Client: The target is a putative GNAT family acetyltransferase from Xylariaceae.

Target sequence: MREVPSPRLEDTEADVDGVWPDPADRAFMAGLWEDYVKPRSQAVRESQGEGVYVLELLAVHPGYQRLGAGAALVTWGTMAADELQVKAVVEGTPAGRRVYEKCGLRVEIEEMPFDLLQGFTDRAKPKLAFMTREPVP

Starting nanobody, numbered sequentially: QVQLQESGGGLVQAGGSLRLSCAASGNTFSIFLMGWYRQAPGKEREFVAGIFVDATNYADSVKGRFTISRDNAKNTVYLQMNSLKPEDTAVYYCAAFVGRTGRDYWGQGTQVTVSS

A model of the two together, with the target as the first chain:
């Protein structure tokens, strides 16, 4: 399908600033996203125009792990990265870490920092490792 | 190009419970963060609960009573609402936030009415 109706766009007229009356929520969301993408953005910069293969929303889901699909999806991603001859990268949860390691990803950052969120002491922050895999020739 | 559909709202007596569901469809692999917001008549929309990866956050007014959870196999987020009070009466909206652009998607809302 070339277009998807956006039934909420007109209704929200979503300017993030206009929908979020509490500035603290907006600041938290912005900081969360900015810190989350820092390691993958650095990997893209280090790739010098070649890019990286991001393993997004993979296979650490419990339902996929129960069916063995988690390792298969990660392997499909690393094979795609090998075909493109780029690094594969992932922000790995504790639950997904063992699957990623078994598929050849290694930890580069043990616990991703969320420094922009230091002022939000009453809000939970995710525990993520930044993990990467070099392509196989 | 995410569509969100809330369900599970209704009329409930104070002290009761409801479970809201929000099913996401479309290009859901790009959804970064999901949450629940509510709007009572004559008031501004307010944050209720959010979930990012394994981290959950709650508005002070609902802490200990509401629980957000996610079933990624079904692309569905839930809000379990216990010990409901008349002040929880509102239209509850599901929201999904996509990546770098900060683009957000909202459902049409589901009415929750808590009677005394």
């Amino acid at each position: 399908m070339r277009e998807v109706p956006s039934p909420r766009l007109e209704d929200t007229e979503a300017d993030v600033d206009g929908v979020w009356p509490d500035p603290a929520d907006r600041a938290f969301m912005a900081g969360l996203w900015e810190d989350y993408v820092k390691p993958r953005s650095q990997a893209v910069r280090e790739s010098q125009g070649e890019g990286v293969y991001v393993l997004e929303l993979l296979a650490v889901h419990p339902g996929y792990q129960r069916l063995g699909a988690g390792a298969a999806l990660v392997t499909w991603g690393t094979m795609a990265a090998d075909e493109l001859q780029v690094k594969a990268v992932v922000e790995g949860t504790p639950a997904g870490r063992r699957v990623y390691e078994k598929c050849g990803l290694r930890v580069e950052i043990e616990e991703m920092p969320f420094d922009l969120l230091q002022g939000f002491t009453d809000r939970a922050k995710p525990k993520l490792a930044f993990m990467t895999r070099e392509p196989v020739p | 190009q995410v569509q969100l559909q809330e369900s599970g709202g209704g009329l409930v007596q104070a002290g009761g419970s409801l479970r809201l569901s929000c099913a996401a469809s479309g290009n859901t692999f790009s959804i970064f963060l999901m949450g629940w917001y509510r709007q009572a008549p004559g008031k501004e929309r307010e944050f209720v609960a959010g979930i990012f990866v394994d981290a959950t956050n709650y508005a002070d007014s609902v802490k200990g009573r509401f629980t957000i959870s996610r079933d990624n196999a079904k692309n569905t987020v839930y809000l379990q609402m216990n010990s409901l009070k008349p002040e929880d009466t509102a239209v509850y909206y599901c929201a999904a936030f996509v990546g770098r652009t900060g683009r957000d998607y909202w459902g049409q809302g589901t009415q929750v009415t808590v009677s005394s």

Consultant: Every structure and binding effect here is a computed prediction rather than a measurement.

Client: The binder's Arg103, in CDR3, has no steady target contact. Can R103S out-bind the starting design, our first parent?

Consultant: No, it is predicted to tie, so the parent stays. Serine finds no partner either, and the binder shifts, taking its Phe32 off target Leu32 and Tyr36.

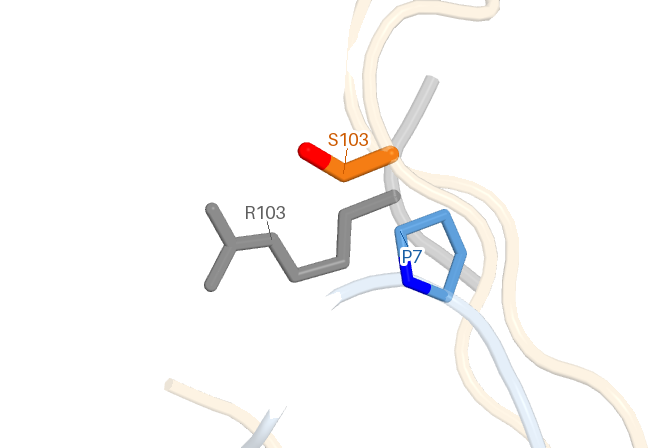
R103S near target Pro7, with the old side chain gray, the new one orange and target residues blue. The close-ups each come from a single predicted structure, whose polar contacts are dashed; the text counts only contacts that most of the models share.

Client: Phe97 in CDR3 rests against target Trp20 and Met29. Should F97L bind worse than the parent?

Consultant: Yes, it is predicted to bind worse. Leucine holds neither contact and the binder repositions. This hydrophobic patch probably needs the ring's reach and broad face.

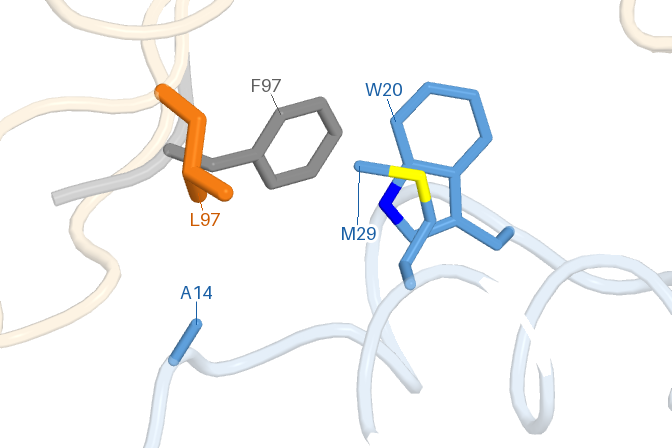
F97L with target Ala14, Trp20 and Met29.

Client: In CDR2, Asp54 grazes target Pro94, Pro126 and Lys127, while Ala55 lies against Ala124, Lys125 and Pro126. CDR3's Gly99 brushes target Trp33. Where does D54G+A55V+G99S land?

Consultant: Below the parent in the predictions, with no reliable placement. Branched valine might crowd that target loop, but the three mutations cannot be separated.

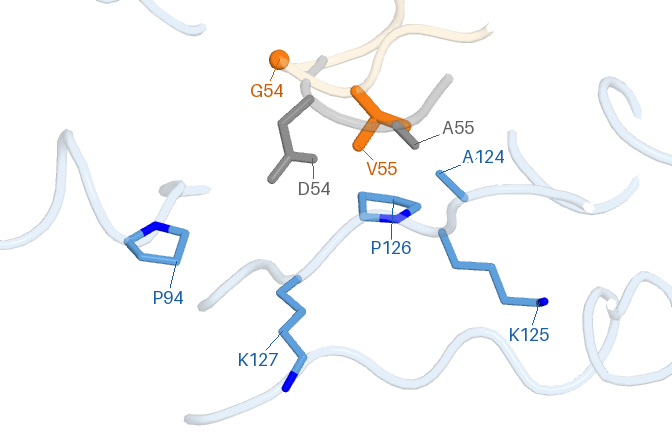
D54G and A55V with target Pro94 and Ala124 through Lys127.

Client: Asn57 in CDR2 touches target Arg123 and hydrogen-bonds to the backbone of Ala124. Can N57L out-bind the parent?

Consultant: No, it is predicted to fall far short, and no dependable pose emerges. Leucine is similar in size, but its side chain cannot hydrogen-bond, which likely suits this exposed backbone poorly.

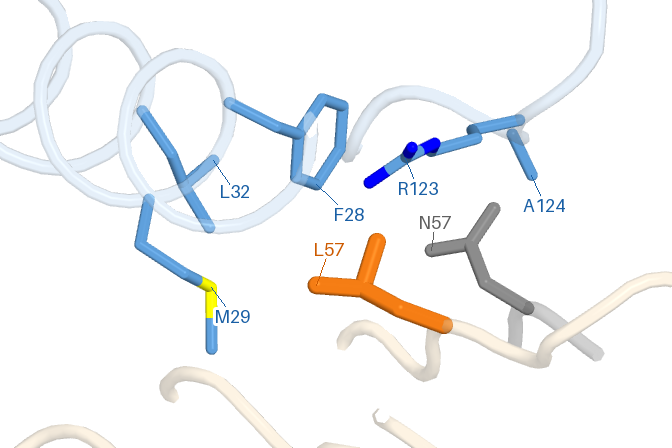
N57L with target Phe28, Arg123 and Ala124.

Client: CDR2's Val53 skims target Thr93, Pro126 and Leu128. In CDR3, Arg100 rests on target Trp33 and Gly102 grazes Val16. Should V53I+R100E+G102N bind worse?

Consultant: No, it should bind better, and it becomes the parent. Ile53 meets target Tyr36 and Leu128, and Glu100 retains Trp33. Asn102 hydrogen-bonds to target Arg26 through backbone and side chain, and the shifted binder's Asp104 forms a salt bridge with that arginine. Engaging it plausibly helps, though no single mutation can take the credit.

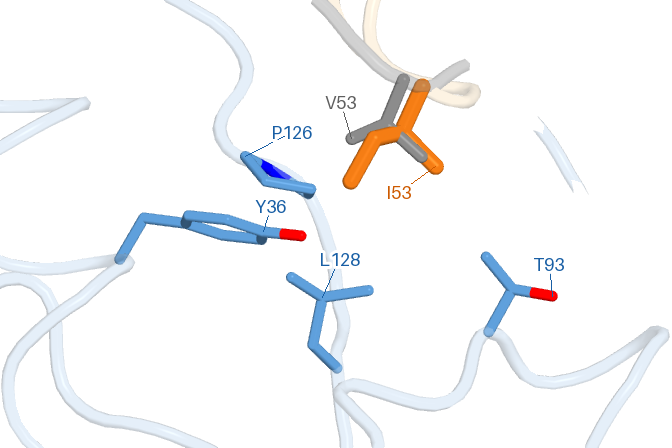
V53I with target Tyr36, Thr93, Pro126 and Leu128.

Client: Phe29 in CDR1 now touches target Val60. Where does F29S land?

Consultant: On par in the predictions, and the parent stays. Serine loses the contact, suggesting that it contributes little.

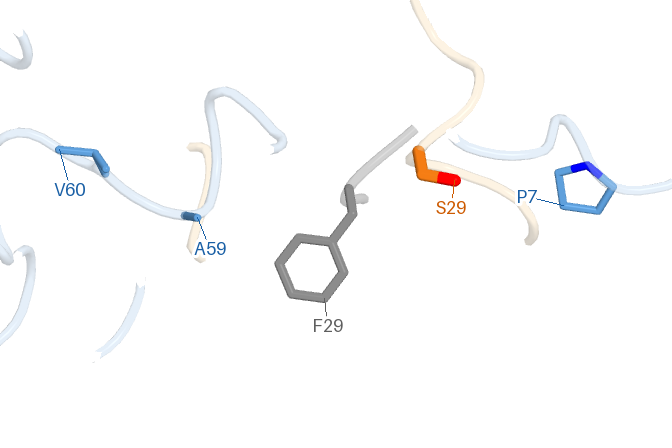
F29S with target Pro7, Ala59 and Val60.

Client: In this parent, the binder's Phe97 sits against target Met29. Can F97L out-bind it?

Consultant: No, it is expected to fall short. Leucine only grazes Met29, and as the binder moves, its Tyr37 leaves target Pro21 and its Glu100 leaves Trp33. The ring may help seat the surrounding interface.

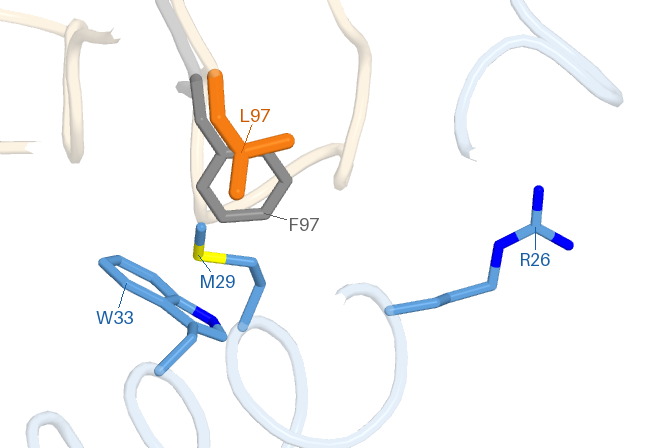
F97L with target Arg26, Met29 and Trp33.

Client: The binder's Ile53 contacts target Tyr36 and Leu128, and its Asn57 holds Arg123 and Ala124. Its Asp104 touches and hydrogen-bonds to target Trp20, besides pairing with Arg26. Should I53R+N57Q+D104E bind worse?

Consultant: Yes, it is modelled as worse. Arg53 hydrogen-bonds to target Tyr36 and the Glu91 backbone. Gln57 keeps the Ala124 bond, and Glu104 keeps the salt bridge but loses Trp20. The binder's Asn102 also loses a bond to Arg26. Together, the longer side chains may push the binder out of register.

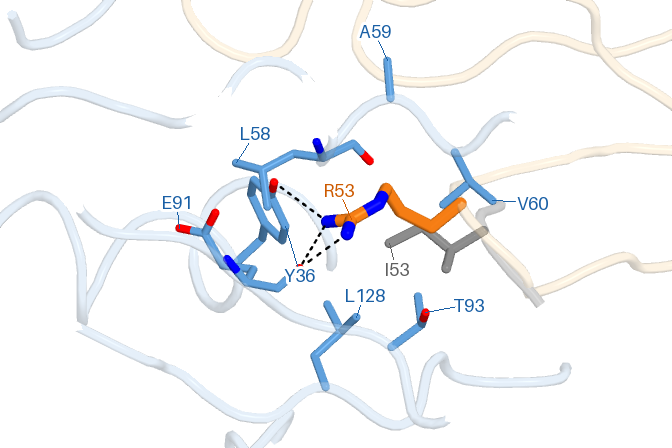
I53R with target Tyr36, Glu91 and Leu128.

Client: Where does N57S land, with only that binder contact to target Arg123 and Ala124 mutated?

Consultant: Below the parent, by prediction. Serine keeps Arg123 and the backbone bond but lies less closely against Ala124, and the binder's Leu33 slips off target Met29. Fit seems to matter beyond the hydrogen bond.

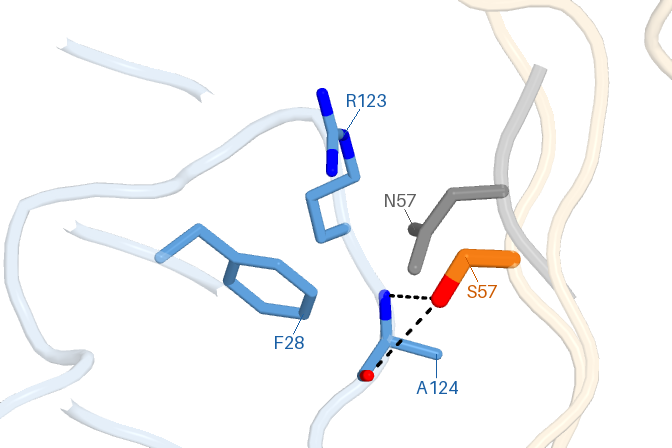
N57S with target Phe28, Arg123 and Ala124.

Client: CDR1's Leu33 touches target Met29, the binder's Asp54 has no steady partner, and CDR3's Thr101 brushes target Pro7 and Leu9. Can L33W+D54Y+T101D out-bind the parent?

Consultant: No, its predicted binding is far worse. The new tryptophan spans target Val19, Trp20 and Met29, Tyr54 bonds to the target backbone from Leu57 to Ala59, and Asp101 finds nothing steady. Meanwhile the binder's Asn57 loses its packing against Arg123 and Ala124. The added bulk may force a poorer orientation.

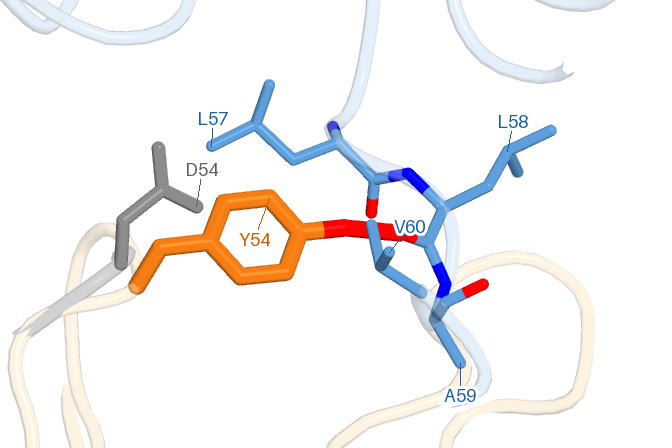
D54Y with target Leu57 through Val60, the old binder overlaid on the new pose.

Client: The binder's Ile53 lies against target Tyr36 and Leu128. Should I53A bind worse?

Consultant: No, it should bind about the same, so we keep the parent. Alanine only skims target Thr93, Pro126 and Leu128, while the binder's Asp54 gains a bond to the Lys127 backbone. That may compensate, or isoleucine may add little.

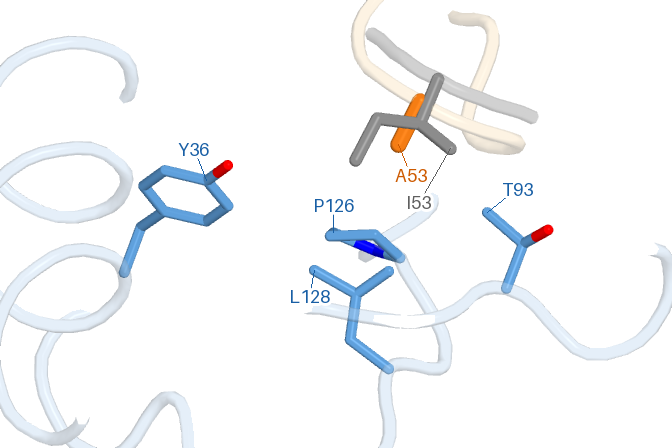
I53A with target Tyr36, Thr93, Pro126 and Leu128.

Client: The binder's Arg103 now forms a salt bridge with target Glu13. Where does R103S land?

Consultant: On par in the predictions, leaving the parent unchanged. The bridge disappears at no clear cost, perhaps because water competes well for exposed charges.

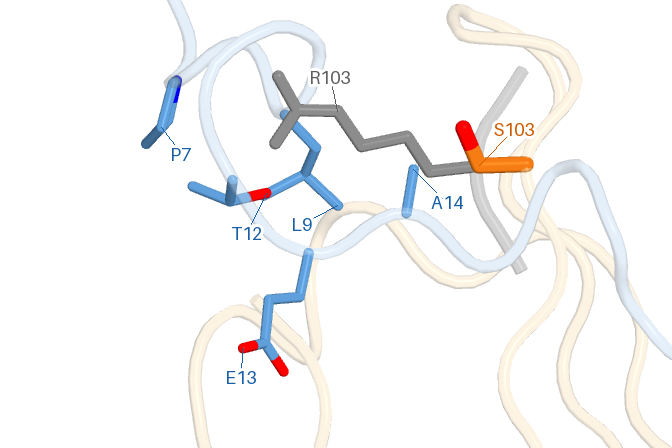
R103S with target Thr12, Glu13 and Ala14.

Client: CDR1's Phe32 contacts target Leu32, Trp33 and Tyr36. The binder's Gly99 backbone bonds to Trp33, and its Asp104 holds Trp20 and Arg26. Can F32I+G99I+D104W out-bind the parent?

Consultant: No, it is predicted to fall short. Ile32 loses target Leu32, Ile99 trades the hydrogen bond for packing, and Trp104 touches Ala14 and Trp20 without Arg26. The binder's Phe97 also leaves Met29. Any of these losses could be responsible.

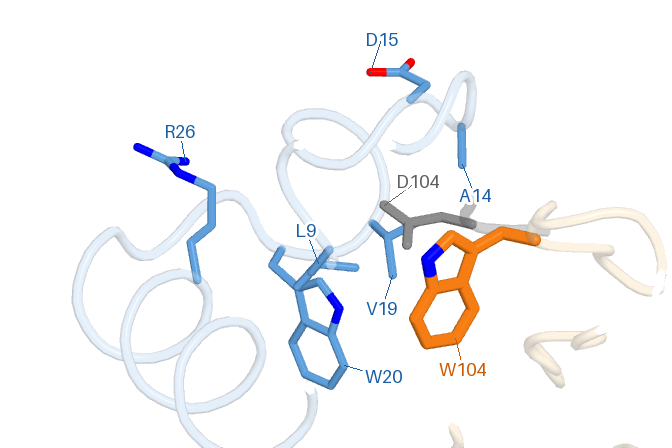
D104W with target Ala14, Trp20 and Arg26.

Client: Ala95, at the base of CDR3, touches target Trp20. Should A95L bind worse?

Consultant: No, it should bind better, and it becomes the parent. Leucine reaches both Trp20 and Met29, probably filling hydrophobic space that alanine leaves open. The gain comes despite the binder's Ile53 leaving target Tyr36.

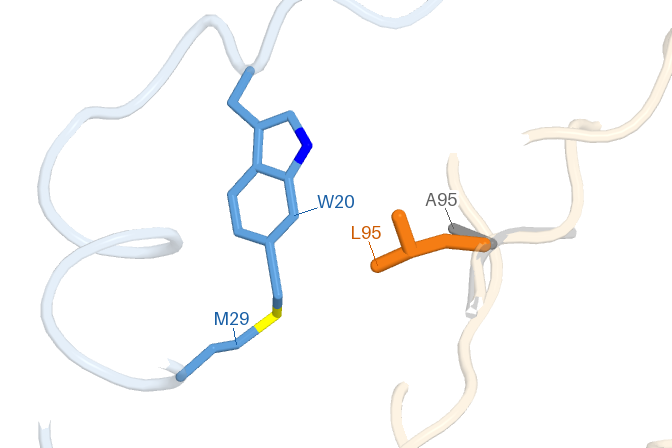
A95L with target Trp20 and Met29.

Client: The binder's Ala55 lies along target Ala124 to Pro126, its Glu100 touches Trp33, and its Thr101 has no steady contact. Where does A55G+E100Y+T101I land?

Consultant: Far below the parent in the predictions, without a trustworthy pose. Glycine removes a contacting methyl group and the other two add bulk or hydrophobicity to CDR3, but the cause is unresolved.

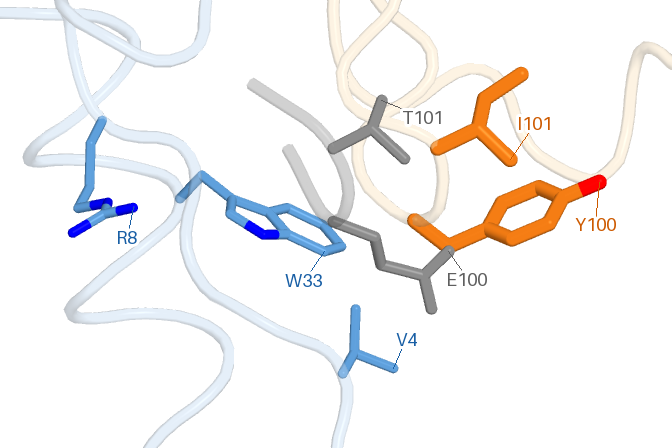
E100Y and T101I with target Val4, Arg8 and Trp33.

Client: The binder's Asp54 grazes target Pro94 and Pro126, and its Asn57 holds Arg123 and Ala124. Its Asp104 engages Trp20 and Arg26 but sits near the like-charged target Asp15. Can D54G+N57H+D104F out-bind the parent?

Consultant: No, a tie is predicted, and the parent stays. Gly54 brushes target Thr93, His57 keeps only Arg123, and Phe104 covers Trp20, Pro21, Arg26 and Met29. New packing and relief of charge repulsion may offset the lost polar bonds.

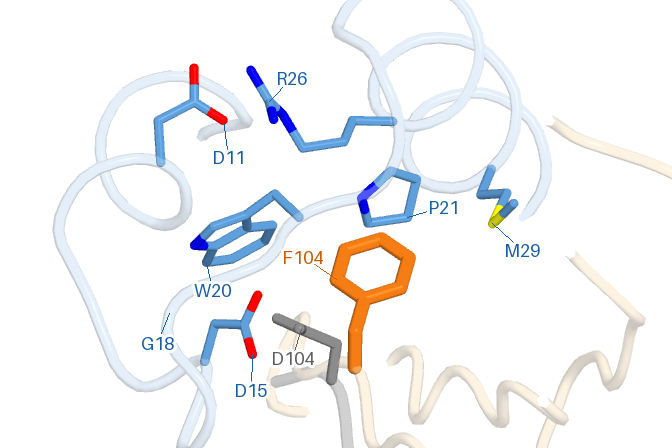
D104F with target Asp15, Trp20, Pro21, Arg26 and Met29.

Client: The binder's Leu33 rests on target Met29. Should L33P bind worse?

Consultant: No, it should bind better, so it is carried forward. Proline keeps Met29 as the binder resettles. Its Ile53 regains target Tyr36 and its Phe97 reaches Arg26, while its Phe32 leaves Leu32, Trp33 and Tyr36. Proline may stiffen CDR1 favorably, but the contacts alone do not explain the gain.

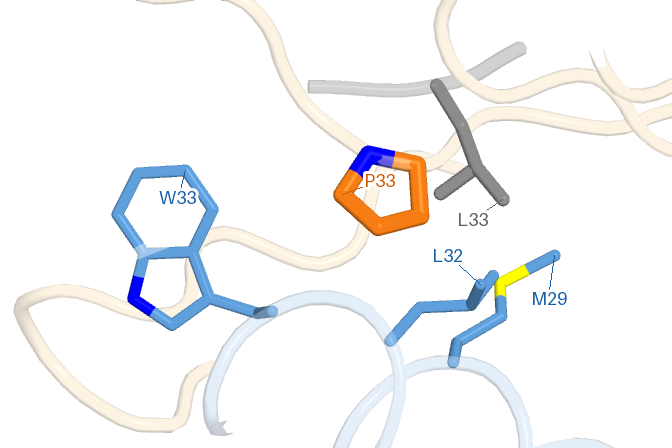
L33P with target Met29, Leu32 and Trp33.

Client: Which design comes out best overall?

Consultant: The one carrying L33P+V53I+A95L+R100E+G102N, which has a confidently modelled interface and is predicted to bind far better than the start.

Its sequence is: QVQLQESGGGLVQAGGSLRLSCAASGNTFSIFPMGWYRQAPGKEREFVAGIFIDATNYADSVKGRFTISRDNAKNTVYLQMNSLKPEDTAVYYCLAFVGETNRDYWGQGTQVTVSS

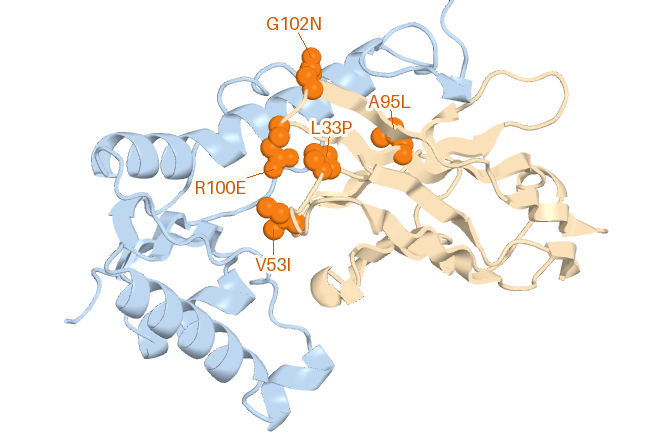
The final complex, with the target pale blue, the binder pale orange and the mutated side chains as orange spheres.

Client: What does this target want from a binder?

Consultant: The predictions favor hydrophobic cover for target Trp20 and Met29. That means leucine over alanine at binder position 95, phenylalanine over leucine at 97 and proline over leucine at 33, with framework Tyr37 and Trp106 also against Trp20. The binder's aromatic Phe52 covers target Leu32, Trp33 and Tyr36.

Along the target loop from Arg123 to Pro126, they favor keeping the binder's small Ala55 and polar Asn57, though Ala55 changes only in combinations. Target Arg26 takes polar partners in Asn102 and Asp104, although phenylalanine at 104 is tolerated in one combination. Binder positions 29 and 103 accept serine, and 53 accepts alanine.

The predictions argue against shrinking Phe97, placing leucine or serine at 57, and adding several bulky side chains together, since the new contacts can come at the expense of established ones.